The target was an archaeal sterol carrier protein, or possibly one domain of it. Its binding site was a largely helical surface, with a hydrophobic patch bordered by charged residues. The binder was a helical miniprotein of 81 residues.

Target sequence: MDKIEELVEKFNKRSSEDRKLYDDIKDLRRKIFINFKDNGKYYFYLENGKLAFVDPFDKPDIEIELEKDTFDKILNKELDALTAYITKKIIVRASLRDKLLISDLLK

Starting binder sequence: NKKEAKKIFSEGLKIFKKVFEKVKKGELTKKDFKEFKKEFRKLIKKLKDKDDKKKLEEYQDNVEELVEEIEEEKKKEKEKQ

Backbone model:
Amino acid sequence: MDKIEELVEKFNKRSSEDRKLYDDIKDLRRKIFINFKDNGKYYFYLENGKLAFVDPFDKPDIEIELEKDTFDKILNKELDALTAYITKKIIVRASLRDKLLISDLLK
Amino acid sequence: NKKEAKKIFSEGLKIFKKVFEKVKKGELTKKDFKEFKKEFRKLIKKLKDKDDKKKLEEYQDNVEELVEEIEEEKKKEKEKQ
Repeated sequence: MDKIEELVEKFNKRSSEDRKLYDDIKDLRRKIFINFKDNGKYYFYLENGKLAFVDPFDKPDIEIELEKDTFDKILNKELDALTAYITKKIIVRASLRDKLLISDLLK
Repeated sequence: NKKEAKKIFSEGLKIFKKVFEKVKKGELTKKDFKEFKKEFRKLIKKLKDKDDKKKLEEYQDNVEELVEEIEEEKKKEKEKQ
């Protein structure tokens, strides 16, 4: 399974099982864009606590940019997401609230 | 050499993680933040390579920016209450 597909599965499973996370995000509506500088562009919508792949859109609420290898390492727990952020291996353009949410989700 | 530099970077990132957790909980004092900066400065001095020093200095700057952003947001939330 590709790691981008694994992200969606892990997020949705955690959202369904973690009452605190679900309560934090159930009312959020977010257009999410992940740009793999060397592997392509992926678009997601977060609504009702669920993350889904969607067709391309303009003006994301959350924009994430990184190399695919970096993303894979984060999901494999080989690279800490906070470390990636500090070292600028991941660029996140989002509100502080959404940045902290992303940090918790990639933990 | 490269092994020593990797160890120094790893130590720096561990210090950062501790600082980040404290600031998220609202437990980071001014004294803690000063001590963090002092510890980072010591690690930077241990590096031989100028590019490595600059890189670790950039990490410190990025940590400071993130901490300031979190503290400003918490201040704004407190003022709205």

At the outset, the binder's first helix laid Leu13, Phe16, Lys17 and Phe20 against the target's Thr83, Ile86, Asp80 and Leu82, respectively. Its third helix covered the target's Tyr85, Ile86, Thr87 and Leu96. Every structure and every effect on binding described here was computed, not measured. Each trial made swaps in the best binder so far, called the incumbent.

The first trial swapped asparagine 62 to lysine and isoleucine 70 to alanine, probably making a far better binder. In the third helix, Asn62 had packed against the target's Ile86 and hydrogen-bonded to its backbone. The longer lysine gave up that bond but also reached Tyr85 and Lys88, while Ala70 withdrew almost entirely from the target's Leu96. The binder's Phe16 and Val23 gained contact with Tyr85 and Leu96 as its Val63 and Leu66 lost their packing, suggesting a resettled interface. This variant became the incumbent.

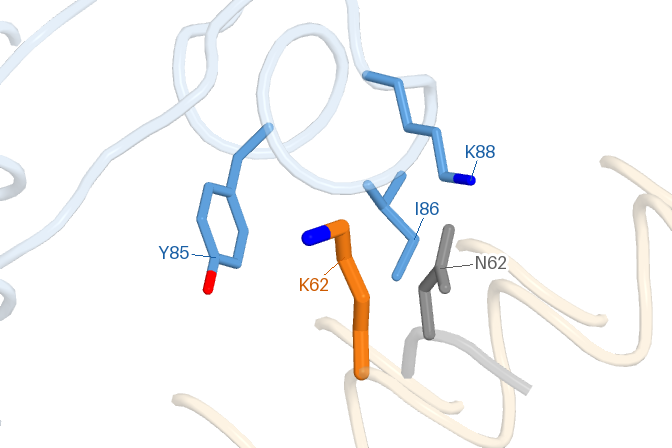
Asparagine 62 to lysine, with the old side chain gray, the new one orange, and the target's Tyr85, Ile86 and Lys88 blue. Throughout, dashed lines are the polar contacts of just the one model drawn; a bond that most other predictions lack is treated as absent in the text.

With lysine 17 to aspartate and glutamate 65 to isoleucine, affinity was expected to fall sharply. Lys17 had formed a salt bridge with the target's Asp80, whereas Glu65 had only grazed Tyr85. The variant could not be placed reliably, perhaps because one carboxylate now faced another.

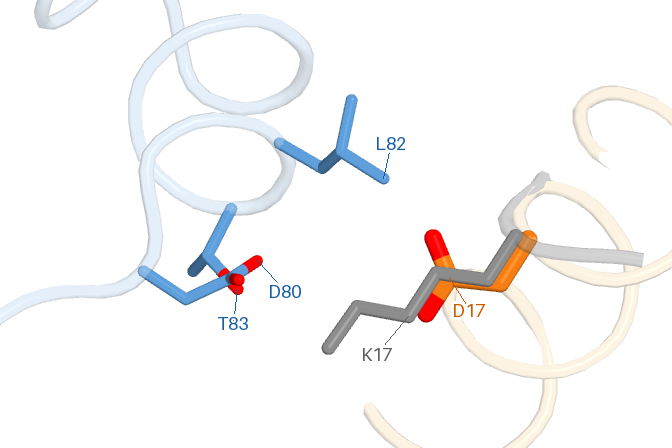
Lysine 17 to aspartate, laid onto the earlier pose beside the target's Asp80, Leu82 and Thr83.

Leucine 13 to phenylalanine and glutamate 58 to asparagine likely gave a poorer binder than the incumbent. The ring extended position 13's reach from the target's Thr83 to Leu82 and Ile86. However, neutral Asn58 could not keep the salt bridge to the target's Lys88, and the binder's Lys17 lost Asp80 and Leu82. The lost charge pairs may have outweighed the added packing.

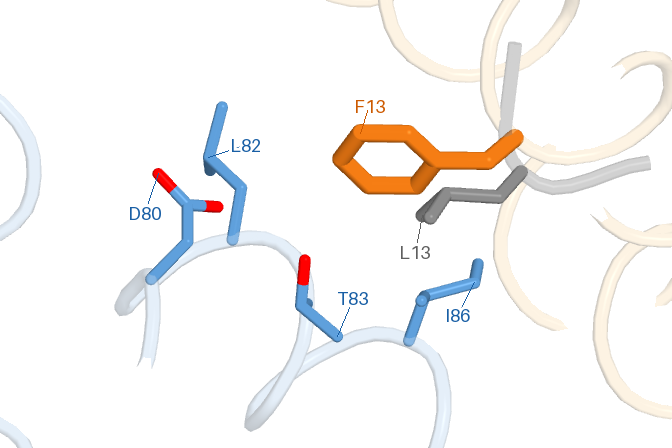
Leucine 13 to phenylalanine, near the target's Asp80, Leu82, Thr83 and Ile86.

Given leucine 13 to isoleucine and leucine 56 to methionine, predicted binding rose. Ile13 kept the target's Thr83 and added Ile86, while position 56 made no lasting contact before or after. Isoleucine branches nearer the backbone and may have fitted this spot more closely, although its effect was not isolated. Both swaps were carried forward.

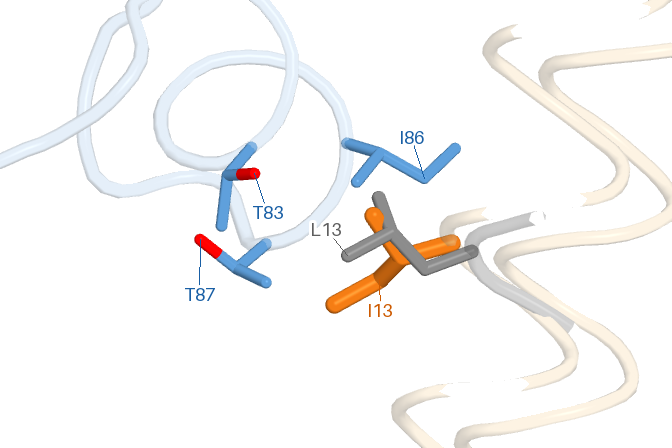
Leucine 13 to isoleucine, near the target's Thr83, Ile86 and Thr87.

The next trial swapped serine 10 to asparagine, valine 63 to threonine, valine 67 to alanine and lysine 78 to alanine. Its affinity was estimated to exceed the incumbent's. None of these positions had steadily touched the target, and afterwards only Thr63 brushed its Ile86, so the contacts did not explain the gain. This variant became the incumbent.

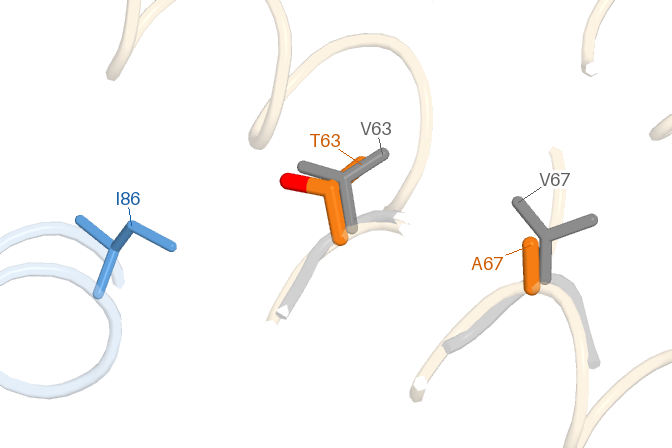
Valine 63 to threonine and valine 67 to alanine, with the target's Ile86.

Lysine 17 to asparagine, phenylalanine 20 to proline, glutamate 58 to glutamine and tyrosine 59 to serine probably made a far worse binder. Phe20 had rested on the target's Leu82, Leu100 and Ser103, Tyr59 on Ile86 and Thr87, and the charged residues had formed salt bridges. The binder moved to a different pose, with none of the replacements in steady contact. Proline may also have distorted the first helix.

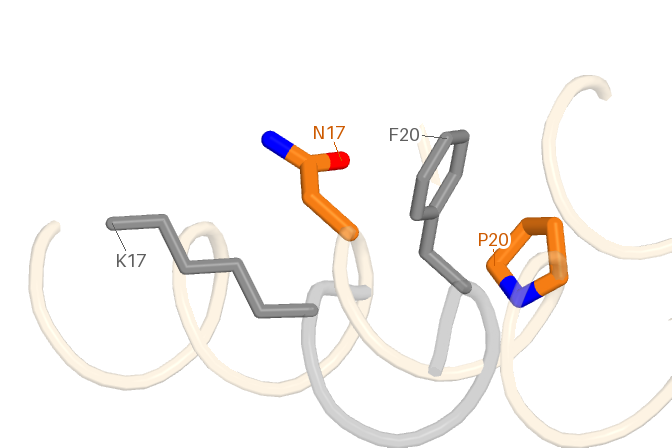
Phenylalanine 20 to proline and lysine 17 to asparagine, with the old binder laid onto the new pose and no target residue near enough to draw.

When the binder carried phenylalanine 16 to alanine, phenylalanine 20 to serine, glutamate 58 to leucine and lysine 62 to methionine, its computed affinity fell steeply. Ala16 lost the target's Leu82 and Tyr85, and Ser20 lost Leu100 and Ser103. Leu58 and Met62 packed against the target's Lys88, but the salt bridge was gone. Removing both rings plausibly left the hydrophobic patch poorly covered.

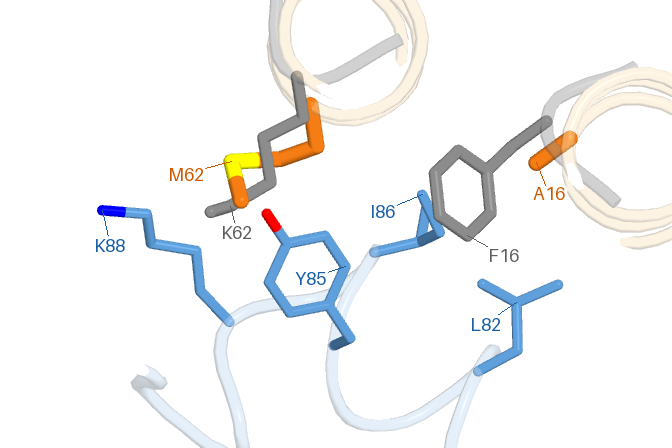
Lysine 62 to methionine and phenylalanine 16 to alanine, near the target's Leu82, Tyr85, Ile86 and Lys88.

Lysine 62 to valine and glutamate 64 to valine likely left the binder on par with the incumbent. Val62 kept the target's Ile86 and traded Lys88 for Tyr85, while position 64 remained out of steady contact. The binder's Glu58 lost its salt bridge, suggesting that neither this pair nor a charge at 62 was essential. The incumbent stayed.

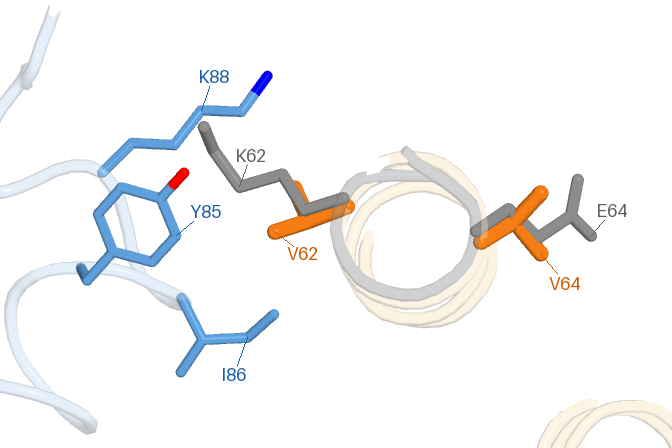
Lysine 62 to valine and glutamate 64 to valine, with the target's Tyr85, Ile86 and Lys88.

With phenylalanine 20 to leucine and valine 23 to alanine, modelled binding dropped markedly. Leu20 held the target's Leu82 but not Leu100 or Ser103, and Ala23 no longer reached Leu96. Both replacements were hydrophobic, but apparently too small to span the patch.

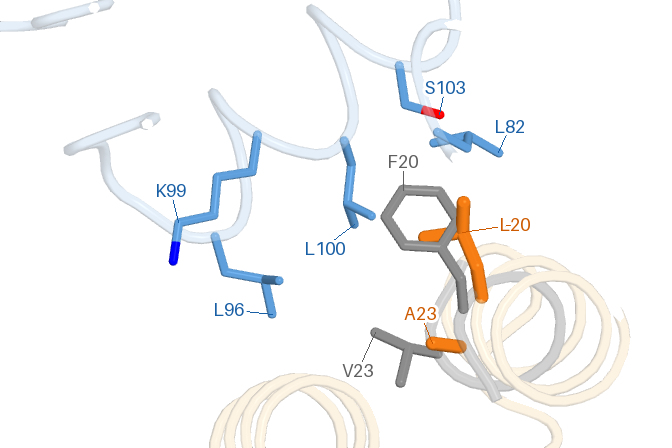
Phenylalanine 20 to leucine and valine 23 to alanine, near the target's Leu82, Leu96, Leu100 and Ser103.

A variant with isoleucine 13 to histidine, phenylalanine 16 to leucine, lysine 24 to arginine and lysine 62 to proline had an estimated affinity far below the incumbent's. No dependable pose emerged. Positions 13, 16 and 62 had all packed against the target's Ile86, and proline may have disrupted the third helix. Arg24 retained a positive charge where lysine had lain near the target's Lys107.

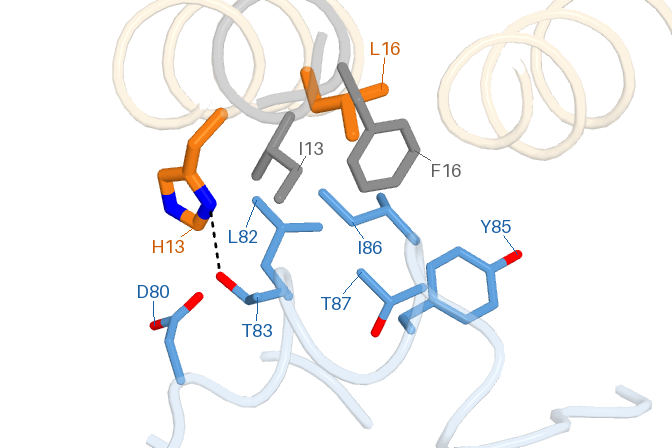
Isoleucine 13 to histidine and phenylalanine 16 to leucine, with the target's Leu82, Thr83, Tyr85 and Ile86.

Phenylalanine 20 to tyrosine and tyrosine 59 to isoleucine probably produced a much worse binder. Tyr20 kept the ring's packing and added a hydrogen bond to the target's Ser103, while Ile59 held Ile86 but lost Thr87. Either partly burying a hydroxyl or losing the ring at 59 could have been costly.

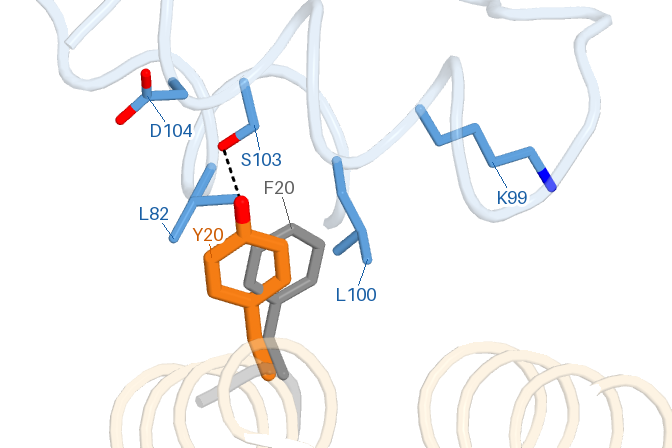
Phenylalanine 20 to tyrosine, near the target's Leu82, Leu100 and Ser103.

On swapping tyrosine 59 to serine and lysine 62 to arginine, affinity was expected to fall. Ser59 lost the target's Thr87. Arg62 hydrogen-bonded to the backbone of the target's Tyr85 but brought its charge close to Lys88, whose salt bridge with the binder's Glu58 disappeared. Reduced packing and repulsion may both have contributed.

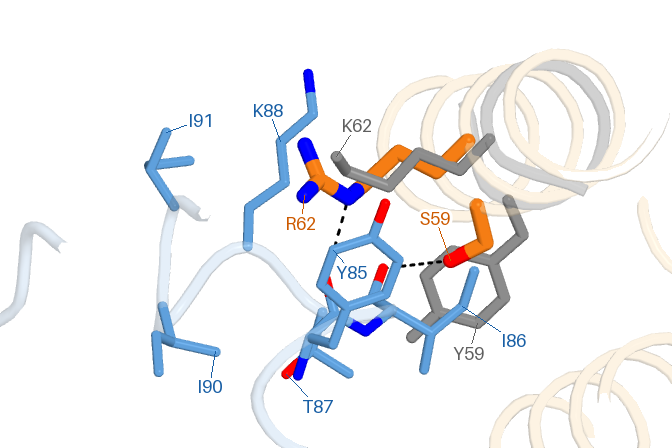
Lysine 62 to arginine and tyrosine 59 to serine, near the target's Tyr85, Ile86, Thr87 and Lys88.

Phenylalanine 20 to leucine and glutamate 73 to serine likely gave a far poorer binder. Leu20 again reached only the target's Leu82, and Ser73 scarcely met Leu96, against which glutamate had packed. The binder's Val23 shifted from Leu96 to Leu100 and its Lys24 bonded to Ser103, apparently without compensating. Leu20 had now accompanied large predicted losses with different partner swaps, pointing to the value of the ring.

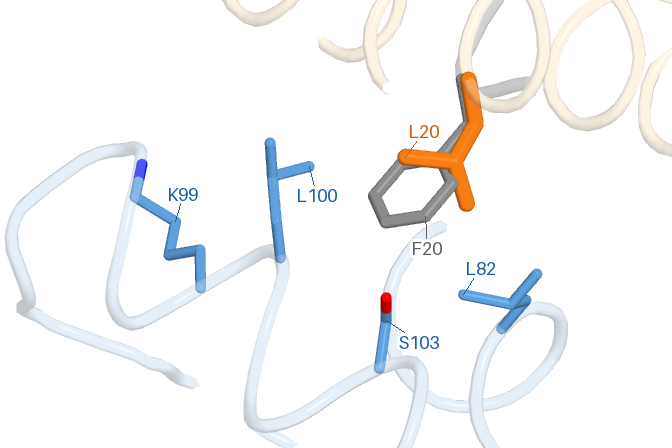
Phenylalanine 20 to leucine, near the target's Leu82, Lys99, Leu100 and Ser103.

Given phenylalanine 16 to serine, lysine 17 to leucine, tyrosine 59 to phenylalanine and glutamate 69 to aspartate, predicted binding dropped sharply. Phe59 preserved tyrosine's contacts, and Asp69 kept the salt bridge to the target's Lys99. The likelier causes lay in the first helix, where Ser16 lost the target's Leu82 and Tyr85, and Leu17 could form neither lysine's salt bridge to Asp80 nor its hydrogen bond to Thr83.

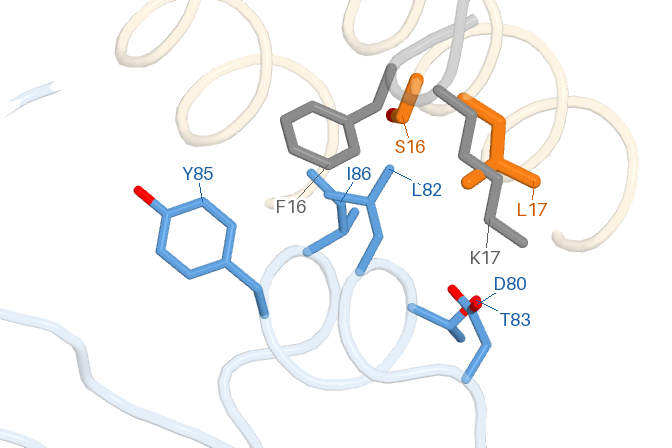
Lysine 17 to leucine and phenylalanine 16 to serine, near the target's Asp80, Leu82, Thr83 and Tyr85.

For phenylalanine 16 to valine and lysine 17 to histidine, estimated affinity was much lower than the incumbent's. Val16 fell short of the target's Tyr85. His17, shorter than lysine and mostly uncharged, lost the bond to Thr83 and offered Asp80 only a hydrogen bond, plausibly a weak substitute for a salt bridge.

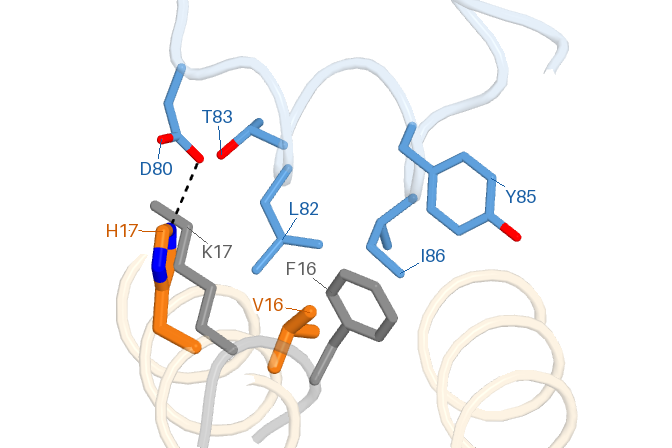
Lysine 17 to histidine and phenylalanine 16 to valine, near the target's Asp80, Leu82, Thr83 and Tyr85.

Isoleucine 13 to methionine and phenylalanine 16 to leucine probably made a far worse binder. Met13 kept isoleucine's contacts, but Leu16 retained only the target's Ile86, and the binder's Glu58 lost its salt bridge. Hydrophobicity alone seemed insufficient at position 16.

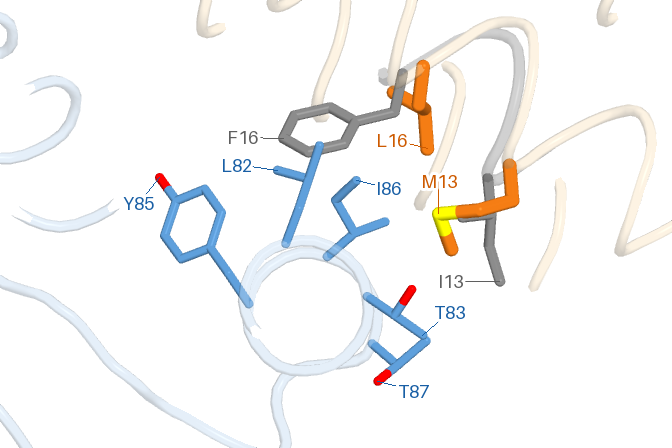
Isoleucine 13 to methionine and phenylalanine 16 to leucine, near the target's Leu82, Thr83, Tyr85 and Ile86.

When the binder carried phenylalanine 16 to methionine and lysine 24 to leucine, its computed affinity fell heavily. Leu24 removed a positive charge that had sat near the target's Lys107, yet the complex could not be modelled with confidence. Flexible methionine may have been a poor substitute for the flat ring.

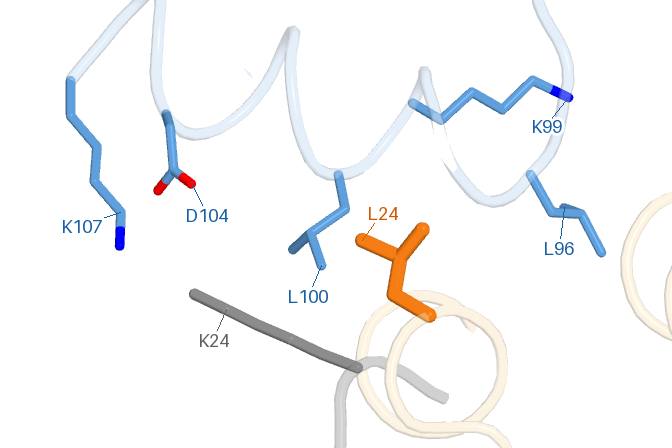
Lysine 24 to leucine, with the target's Leu100, Asp104 and Lys107.

Isoleucine 13 to threonine, valine 23 to tyrosine, lysine 62 to arginine and glutamate 69 to proline likely gave a much poorer binder. Tyr23 added the target's Leu100 and a hydrogen bond to the Leu96 backbone, and Arg62 added Tyr85. Against this, Thr13 only grazed the target's Thr83 and Ile86, while Pro69 lost the Lys99 salt bridge and may have kinked the third helix.

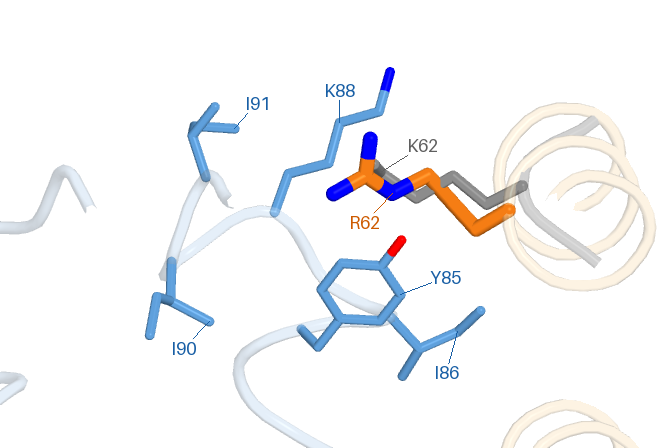
Lysine 62 to arginine, near the target's Tyr85, Ile86 and Lys88.

With isoleucine 13 to threonine, phenylalanine 16 to tryptophan, lysine 24 to valine and tyrosine 59 to tryptophan, modelled binding dropped steeply. Trp16 and Trp59 kept their predecessors' packing and hydrogen-bonded to the target's backbone at Leu82 and Ile86, respectively. Val24 met the target's Leu100, while Thr13 again made only glancing contact. That loosening or crowding by the larger rings may have mattered, but the contacts left the cause unclear.

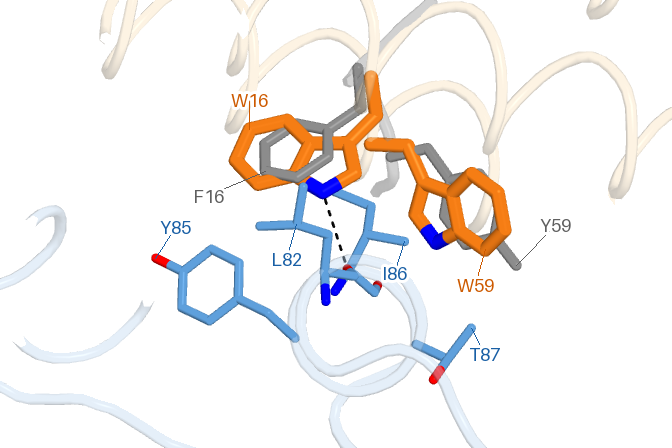
Phenylalanine 16 to tryptophan and tyrosine 59 to tryptophan, near the target's Leu82, Tyr85, Ile86 and Thr87.

The best design overall was the incumbent from the fifth trial, carrying Asn10, Ile13, Met56, Lys62, Thr63, Ala67, Ala70 and Ala78. Its interface was modelled with confidence, and it was predicted to bind far better than the starting design.

Final binder sequence: NKKEAKKIFNEGIKIFKKVFEKVKKGELTKKDFKEFKKEFRKLIKKLKDKDDKKKMEEYQDKTEELAEEAEEEKKKEAEKQ

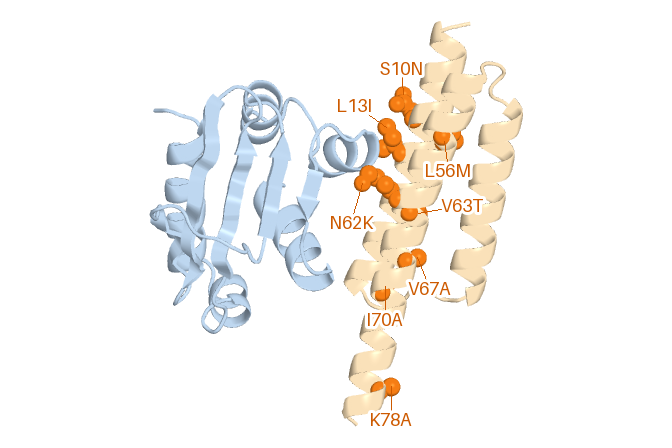
The final complex, with the target pale blue, the binder pale orange, and side chains that differ from the start as orange spheres.

Because swaps always came in groups, the lessons for single positions were inferences. The predictions favored phenylalanine at binder position 16, over the target's Leu82, Tyr85 and Ile86, and at position 20, over Leu82, Leu100 and Ser103. Around these rings they favored isoleucine at 13 against Thr83 and Ile86, valine at 23 against Leu96, and tyrosine at 59 against Ile86 and Thr87. At the rim, the preferred binder paired Lys17 with the target's Asp80 and Glu69 with its Lys99. The salt bridge from Glu58 to the target's Lys88 seemed more dispensable, and position 62 accepted lysine or valine packed on Ile86. The predictions argued against shrinking or otherwise replacing either phenylalanine, removing the charge at 17, placing proline in the contact helices, and counting on new hydrogen bonds to make up for lost packing.